Biochemist: The target is a GNAT family acetyltransferase from Termititenax: MPELKGENIYLEIVKPQDIALVRSWSIKTRDSFFLNNSTLMISTDDLSLFISSLNHKFYLIYDRAERPLGVLLFSNIHNPRRTAEVALTMQPSRNNTKLLREALETALTHLFKKTNLEKFYCHCLTHEEELKKVLLDCYFKKEGQFREHLFYHNKFHDQEVWSLRKEDYYQ

The starting nanobody, numbered sequentially, is: QVQLQESGGGLVQAGGSLRLSCAASGNINDFWKLGWYRQAPGKEREFVAGIIQDLIVYADSVKGRFTISRDNAKNTVYLQMNSLKPEDTAVYYCAARSLSSTYKYWGQGTQVTVSS

Predicted complex (target, then binder):
Amino acid sequence: MPELKGENIYLEIVKPQDIALVRSWSIKTRDSFFLNNSTLMISTDDLSLFISSLNHKFYLIYDRAERPLGVLLFSNIHNPRRTAEVALTMQPSRNNTKLLREALETALTHLFKKTNLEKFYCHCLTHEEELKKVLLDCYFKKEGQFREHLFYHNKFHDQEVWSLRKEDYYQ
Amino acid sequence: QVQLQESGGGLVQAGGSLRLSCAASGNINDFWKLGWYRQAPGKEREFVAGIIQDLIVYADSVKGRFTISRDNAKNTVYLQMNSLKPEDTAVYYCAARSLSSTYKYWGQGTQVTVSS
């Protein structure tokens, strides 16, 4: 029962059962998604409240063979400001930037259609080149950088901010 | 393999109207994103209007004057251009893209010239 459907992927709302799978990806990957959303990864007790919140949309990405590929999290959905944050990650074993791009575009088009949102923003680490390629392919632009904003592996890392305006989505 | 063919360009006086058409050969169901772009002499190509499924967006410079539409039965996209200005003078291109790829198909372009 897909929530959203593309050509080569579909999206479902994340369920409590899915969280163990998503957490398993963090063992091999400490990316911007896991660093910025660590509260979701610690406890499942509040997950049903999170899933039902109007301020979040949490999707699990599947391929045509019903294999989980990654997640998209839309958060800080702020109707008066007409903005939302997006975070995304894929399972670490493969280069799936084409499918991740398709999934992000499927979700963005849906949200631009069904909401009054005008801008999405995404945080990423400076070294996340595959994520940045996906953002570029979806017409995100780099807006800025927070110096030494994330701490992990005993050092601070820079965090970039990338954004997409609705008017730029057609470029 | 998709081919796009624009038509309807020409010379028009300021304040006039033109309707551009873009006929597609190939399977229209593969088009996720359809758009019109234009390029004036010495300038970069710029976005004019676009459709993703039923989401329509216009560049600020044409809002209220131009209308994009499509006819799936005729496999055709239209750009109705009203209240034309000399700064609208450009070669107009249509483009199409599927959801599964970042590749854009481009038409050959049609010249629109607006005289004062």

Structural biologist: All structures and binding outcomes here are computed, not measured.

Biochemist: What do the binder substitutions I51F, L55I and L99M do?

Structural biologist: They bring a large predicted loss. Originally, CDR2's L55 rests against target Y170, and CDR3's L99 against target G6, E7, E102 and E105. The variant cannot be placed reliably, leaving the cause unclear.

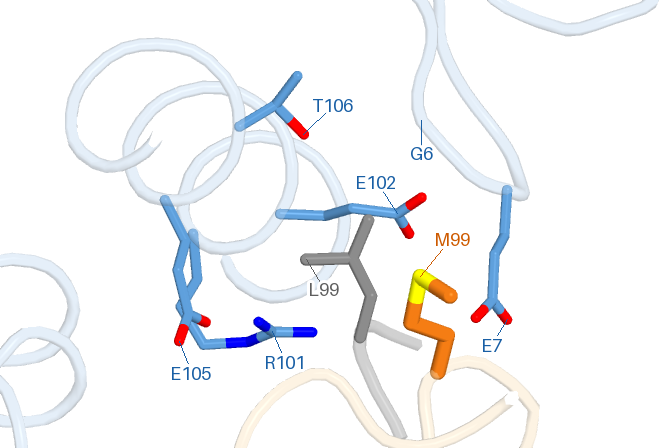
L99M overlaid on the earlier pose near target E7 and E102, with the old side chain gray, the new orange and target residues blue. Each close-up shows one of several predicted models, with close polar atoms joined by dashes; some don't hold up in repeat predictions, and the text doesn't count them.

Biochemist: And G50W, I51V and V57L in CDR2?

Structural biologist: Predicted binding is about unchanged. W50 adds a hydrogen bond to target Y170's backbone, but binder K33 loses one to target Y169, perhaps an even trade. The starting sequence remains the template.

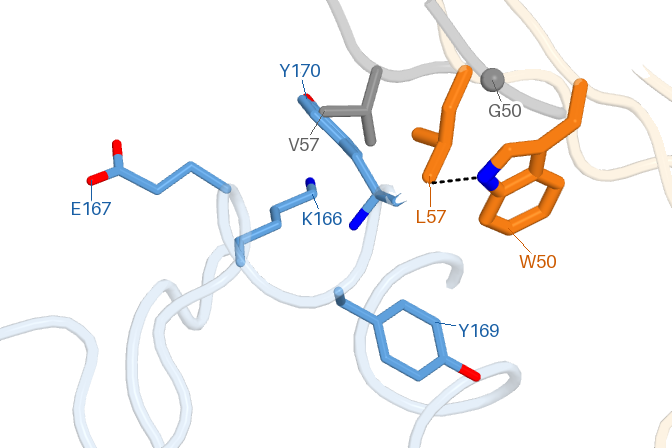
V57L and G50W near target Y169 and Y170.

Biochemist: How about L55S with I56D?

Structural biologist: A large predicted gain makes this the new template. S55 meets target K113 and, like leucine, touches and hydrogen-bonds to target Y170. Position 56 only grazes Y170 either way, so replacing a greasy side chain may suit its surroundings, though neither substitution is isolated.

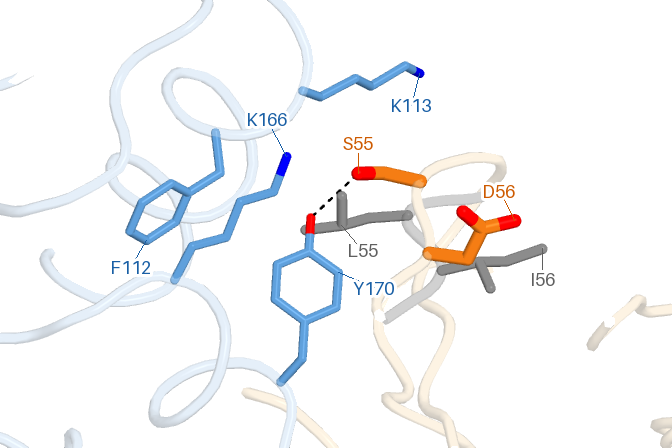
L55S and I56D near target K113 and Y170.

Biochemist: Then D56I with V57G?

Structural biologist: That step is expected to hurt. Glycine gives up valine's contacts with target K166 and E167 and hardly reaches Y170, while I56 makes little contact. Binder Q53 also loses its hydrogen bond to target K113.

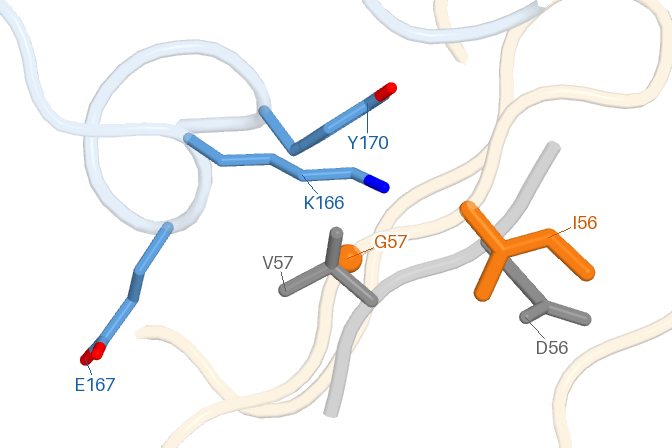
V57G and D56I near target K166, E167 and Y170.

Biochemist: What if V57G comes with S55L?

Structural biologist: This gives a predicted gain and becomes the template. L55 sacrifices serine's hydrogen bond but adds target F112 to its K113 and Y170 contacts, plausibly a good hydrophobic fit. Glycine again sheds contacts, so it is evidently tolerable in this setting.

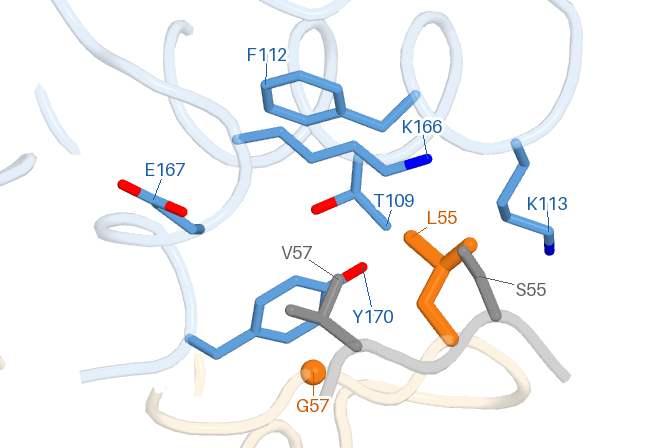
S55L and V57G near target F112, K113 and Y170.

Biochemist: What about W32F, G57I and S98P?

Structural biologist: Expect a large loss. In CDR1, F32 trades target Y169 for T109, while I57 reaches target K166 and Y170. Binder hydrogen bonds from K33 to target Q171 and Q53 to target K113 disappear. Proline might also constrain CDR3, despite scarcely touching the target.

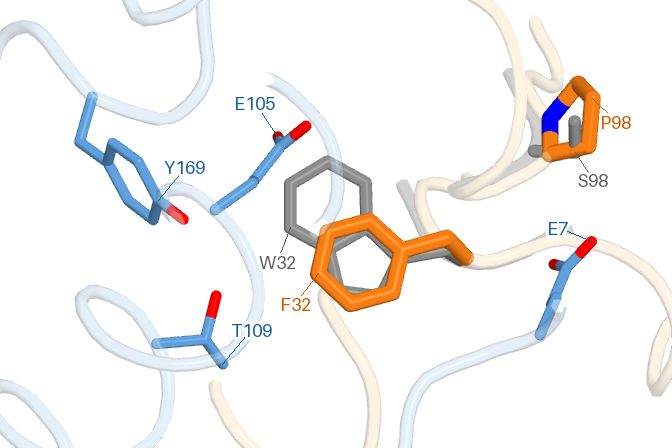
W32F and S98P near target E7, E105 and T109.

Biochemist: And G50D with S101L?

Structural biologist: The predicted loss is large. G50 and S101 only brush target Y170 and R101, respectively, and the variant has no dependable pose, so contacts offer no explanation.

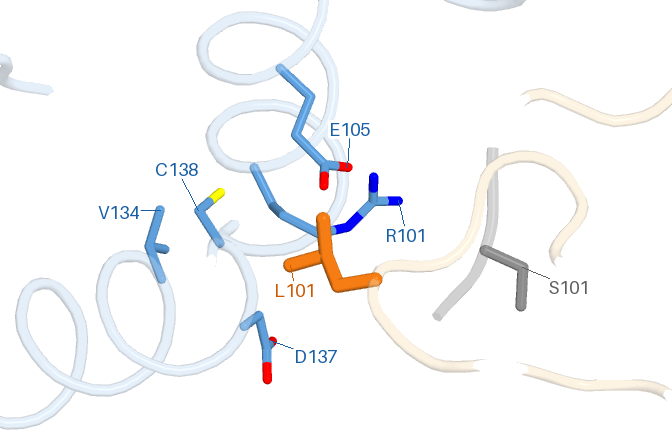
S101L overlaid on the earlier pose near target R101 and D137.

Biochemist: How do K33F, R97E and S101R fare?

Structural biologist: They are expected to hurt badly, and no trustworthy complex emerges. K33 had hydrogen-bonded to the backbone of target Y169 and Q171, which a phenyl ring cannot do. R97 had a salt bridge with target E105, which glutamate would probably repel.

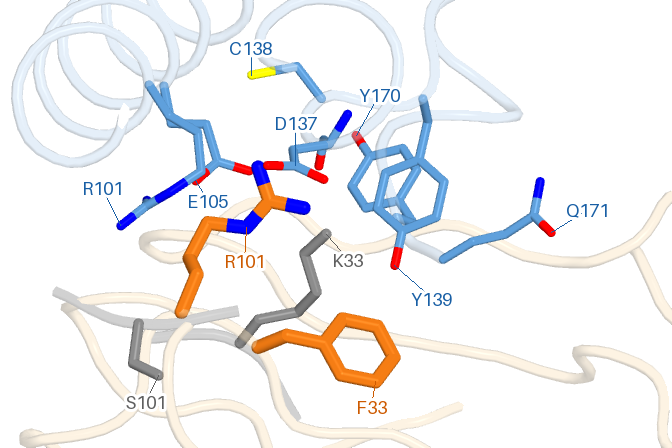
K33F and S101R overlaid on the earlier pose near target R101, E105 and Q171.

Biochemist: What comes of D30S, W32F and Q53E?

Structural biologist: A predicted gain, so the template takes all three. E53 turns a hydrogen bond with target K113 into a salt bridge, though binder D54 loses its own. F32 lies against target E105 and T109, and binder K33 now pairs with E105. Position 30 stays peripheral. Better charge pairing may contribute.

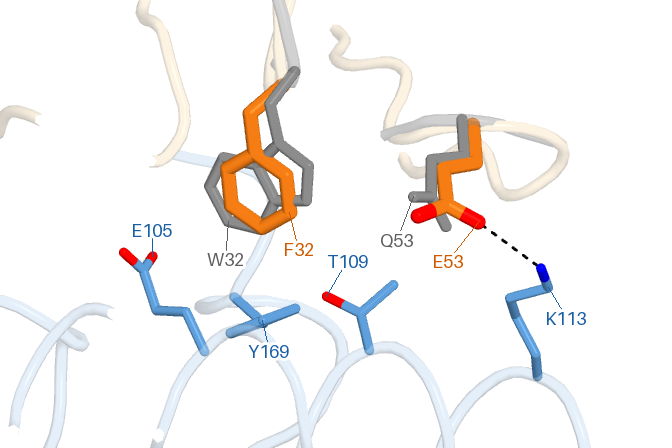
W32F and Q53E near target E105, T109 and K113.

Biochemist: And R97T, S98N and T102S in CDR3?

Structural biologist: Predicted binding falls sharply. The pose is uncertain, but threonine cannot reproduce R97's salt bridge to target E105, and serine offers less surface where T102 met target R101 and D137.

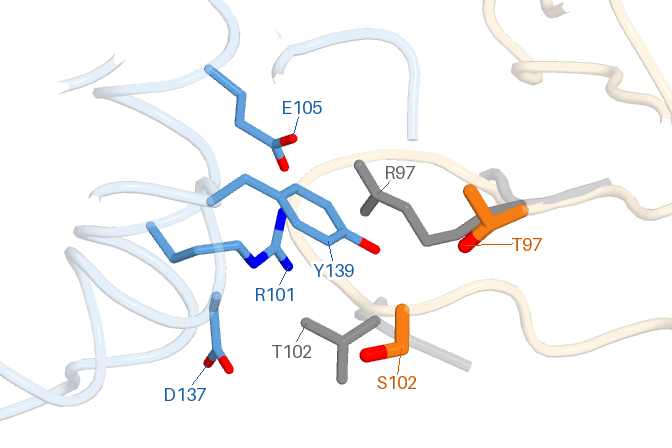
T102S and R97T overlaid on the earlier pose near target R101, E105 and D137.

Biochemist: What about D56W with L99N?

Structural biologist: The pair is expected to hurt. W56 keeps the backbone hydrogen bond that D56 now makes to target Y170. N99 gains hydrogen bonds to target E105 and T106 but abandons leucine's contacts with G6, E7 and E102, suggesting that filling this patch matters more.

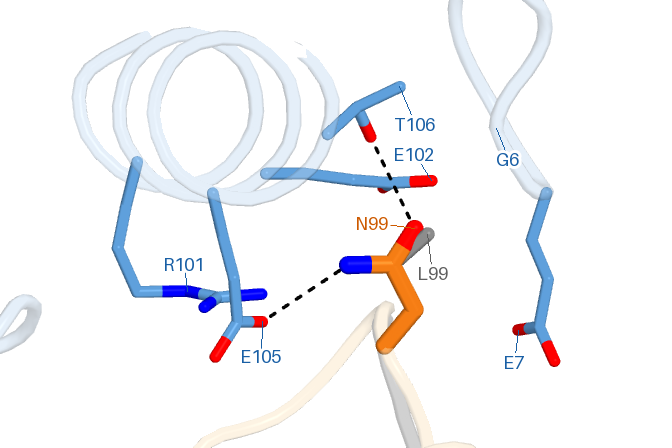
L99N near target G6, E7, E105 and T106.

Biochemist: And E53L with T102I?

Structural biologist: Here the predicted loss is large. Leucine removes the salt bridge to target K113, whereas I102 preserves threonine's contacts with target R101 and D137. Binder F32 also leaves target T109.

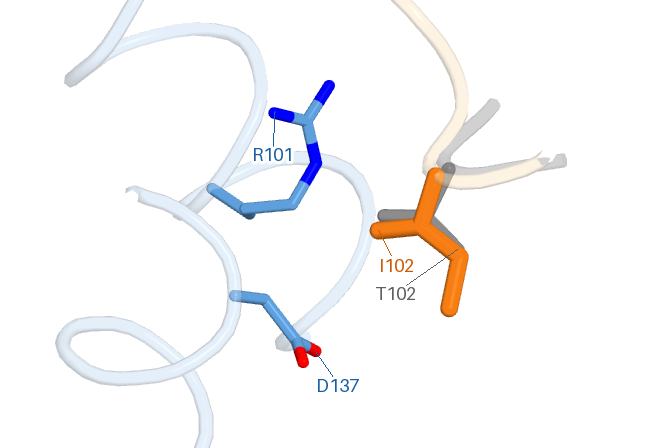
T102I near target R101 and D137.

Biochemist: What if T102I accompanies S98H?

Structural biologist: No real change is predicted, and the template stays. I102 holds the same contacts, and H98, like serine, only skims target E7. That points to E53L as the previous step's likely problem.

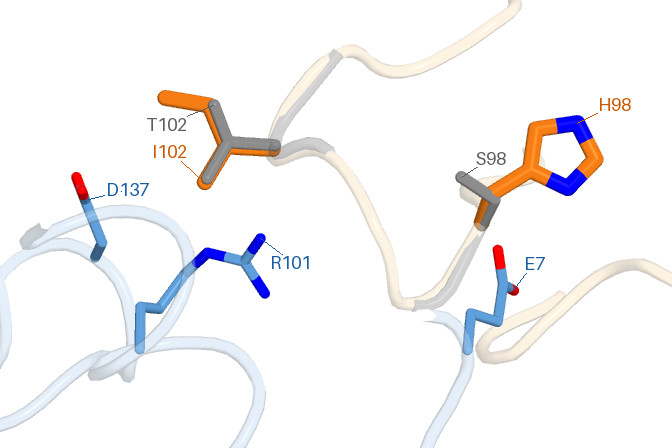
T102I and S98H near target E7, R101 and D137.

Biochemist: How about I52M with L55V?

Structural biologist: They are expected to hurt considerably. M52 swaps target Y169 for T109, and the shorter V55 no longer reaches target F112. Binder F32 loses target E105 and T109 too, so the hydrophobic fit seems disturbed.

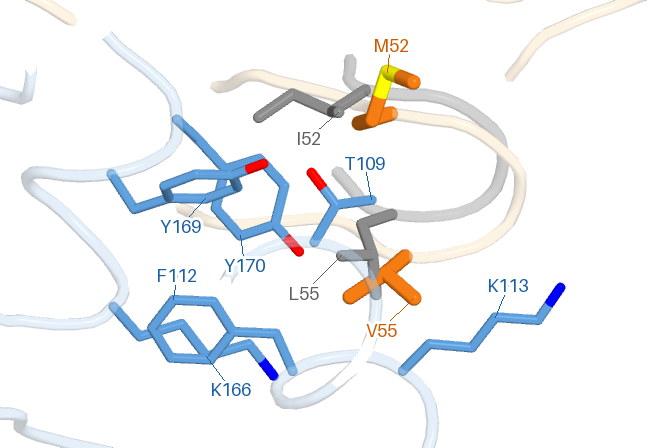
L55V and I52M near target T109, F112 and Y169.

Biochemist: And D56V, S100Q and S101R?

Structural biologist: A large loss is predicted. V56 drops the backbone hydrogen bond to target Y170. Q100 retains serine's hydrogen bonds to target E7 and R101 but fits less closely against E7. The new arginine hardly contacts the target, and blame cannot be apportioned.

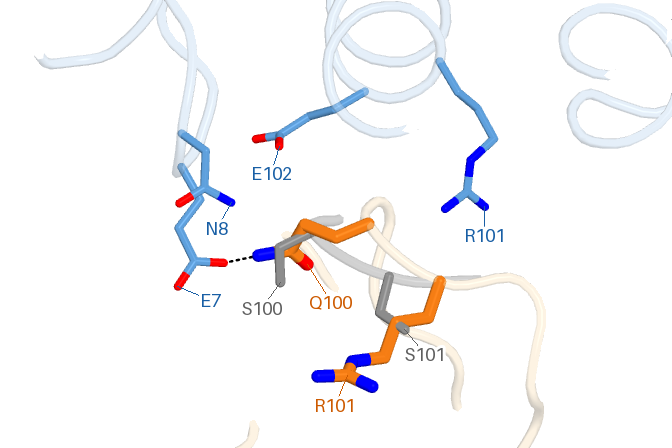
S100Q and S101R near target E7 and R101.

Biochemist: What do F32D and S101D do?

Structural biologist: They cause a steep predicted loss. D32 forfeits the ring's contacts with target E105 and T109, and E105 may repel it. D101 stays marginal, while binder L99 slips off target G6, E7 and E102.

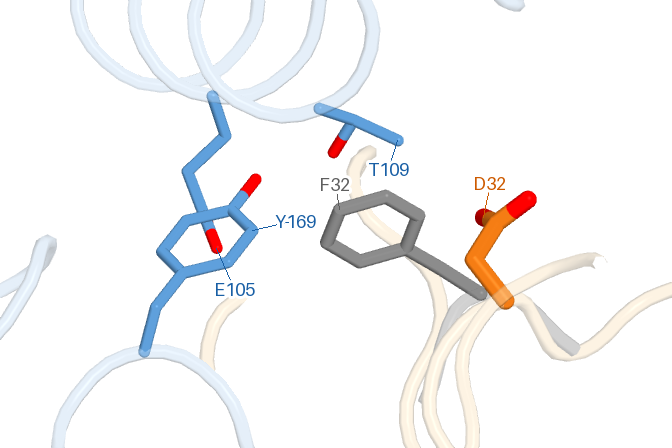
F32D near target E105 and T109.

Biochemist: And D56I, G57I and T102I?

Structural biologist: This step is expected to hurt greatly. I57 gains contact with target E167 and Y170, but I56 loses the backbone bond to Y170, and binder K104 loses its hydrogen bond to target Y139. T102I seemed tolerated earlier, so suspicion falls on CDR2.

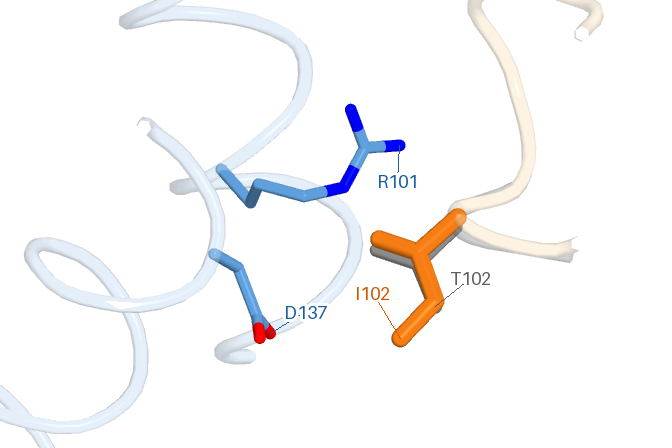
T102I near target R101 and D137.

Biochemist: Which design is best overall?

Structural biologist: The template carrying D30S, W32F, Q53E, I56D and V57G, with L55 restored, shows a large predicted gain over the start and a confidently modelled interface: QVQLQESGGGLVQAGGSLRLSCAASGNINSFFKLGWYRQAPGKEREFVAGIIEDLDGYADSVKGRFTISRDNAKNTVYLQMNSLKPEDTAVYYCAARSLSSTYKYWGQGTQVTVSS

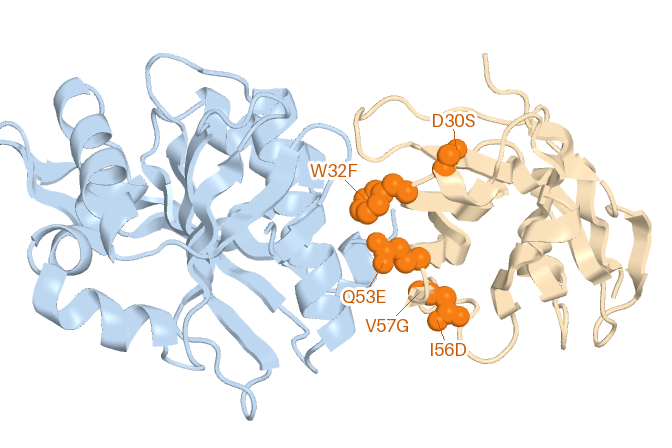
The final complex, with the target pale blue, the binder pale orange and side chains differing from the start as orange spheres.

Biochemist: So what does this target want from a binder?

Structural biologist: The predictions favor hydrophobic cover for target Y170 and its neighbors, from binder F47, I52 and L55, with leucine long enough to reach target F112. They favor an aromatic at binder 32 beside target E105, and leucine at 99 against target G6, E7 and E102. Charges should complement: binder K33 and R97 for target E105, and binder E53 for target K113. Binder S100 and K104 add hydrogen bonds, while 102 seems to accept threonine or isoleucine.

Aspartate at 56 and serine at 101 look worth keeping, since every replacement accompanied a predicted loss. Avoid acids facing target E105, a greasy residue at binder 53, and trading leucine's fit at 99 for hydrogen bonds. Because substitutions always came in groups, these preferences remain inferences.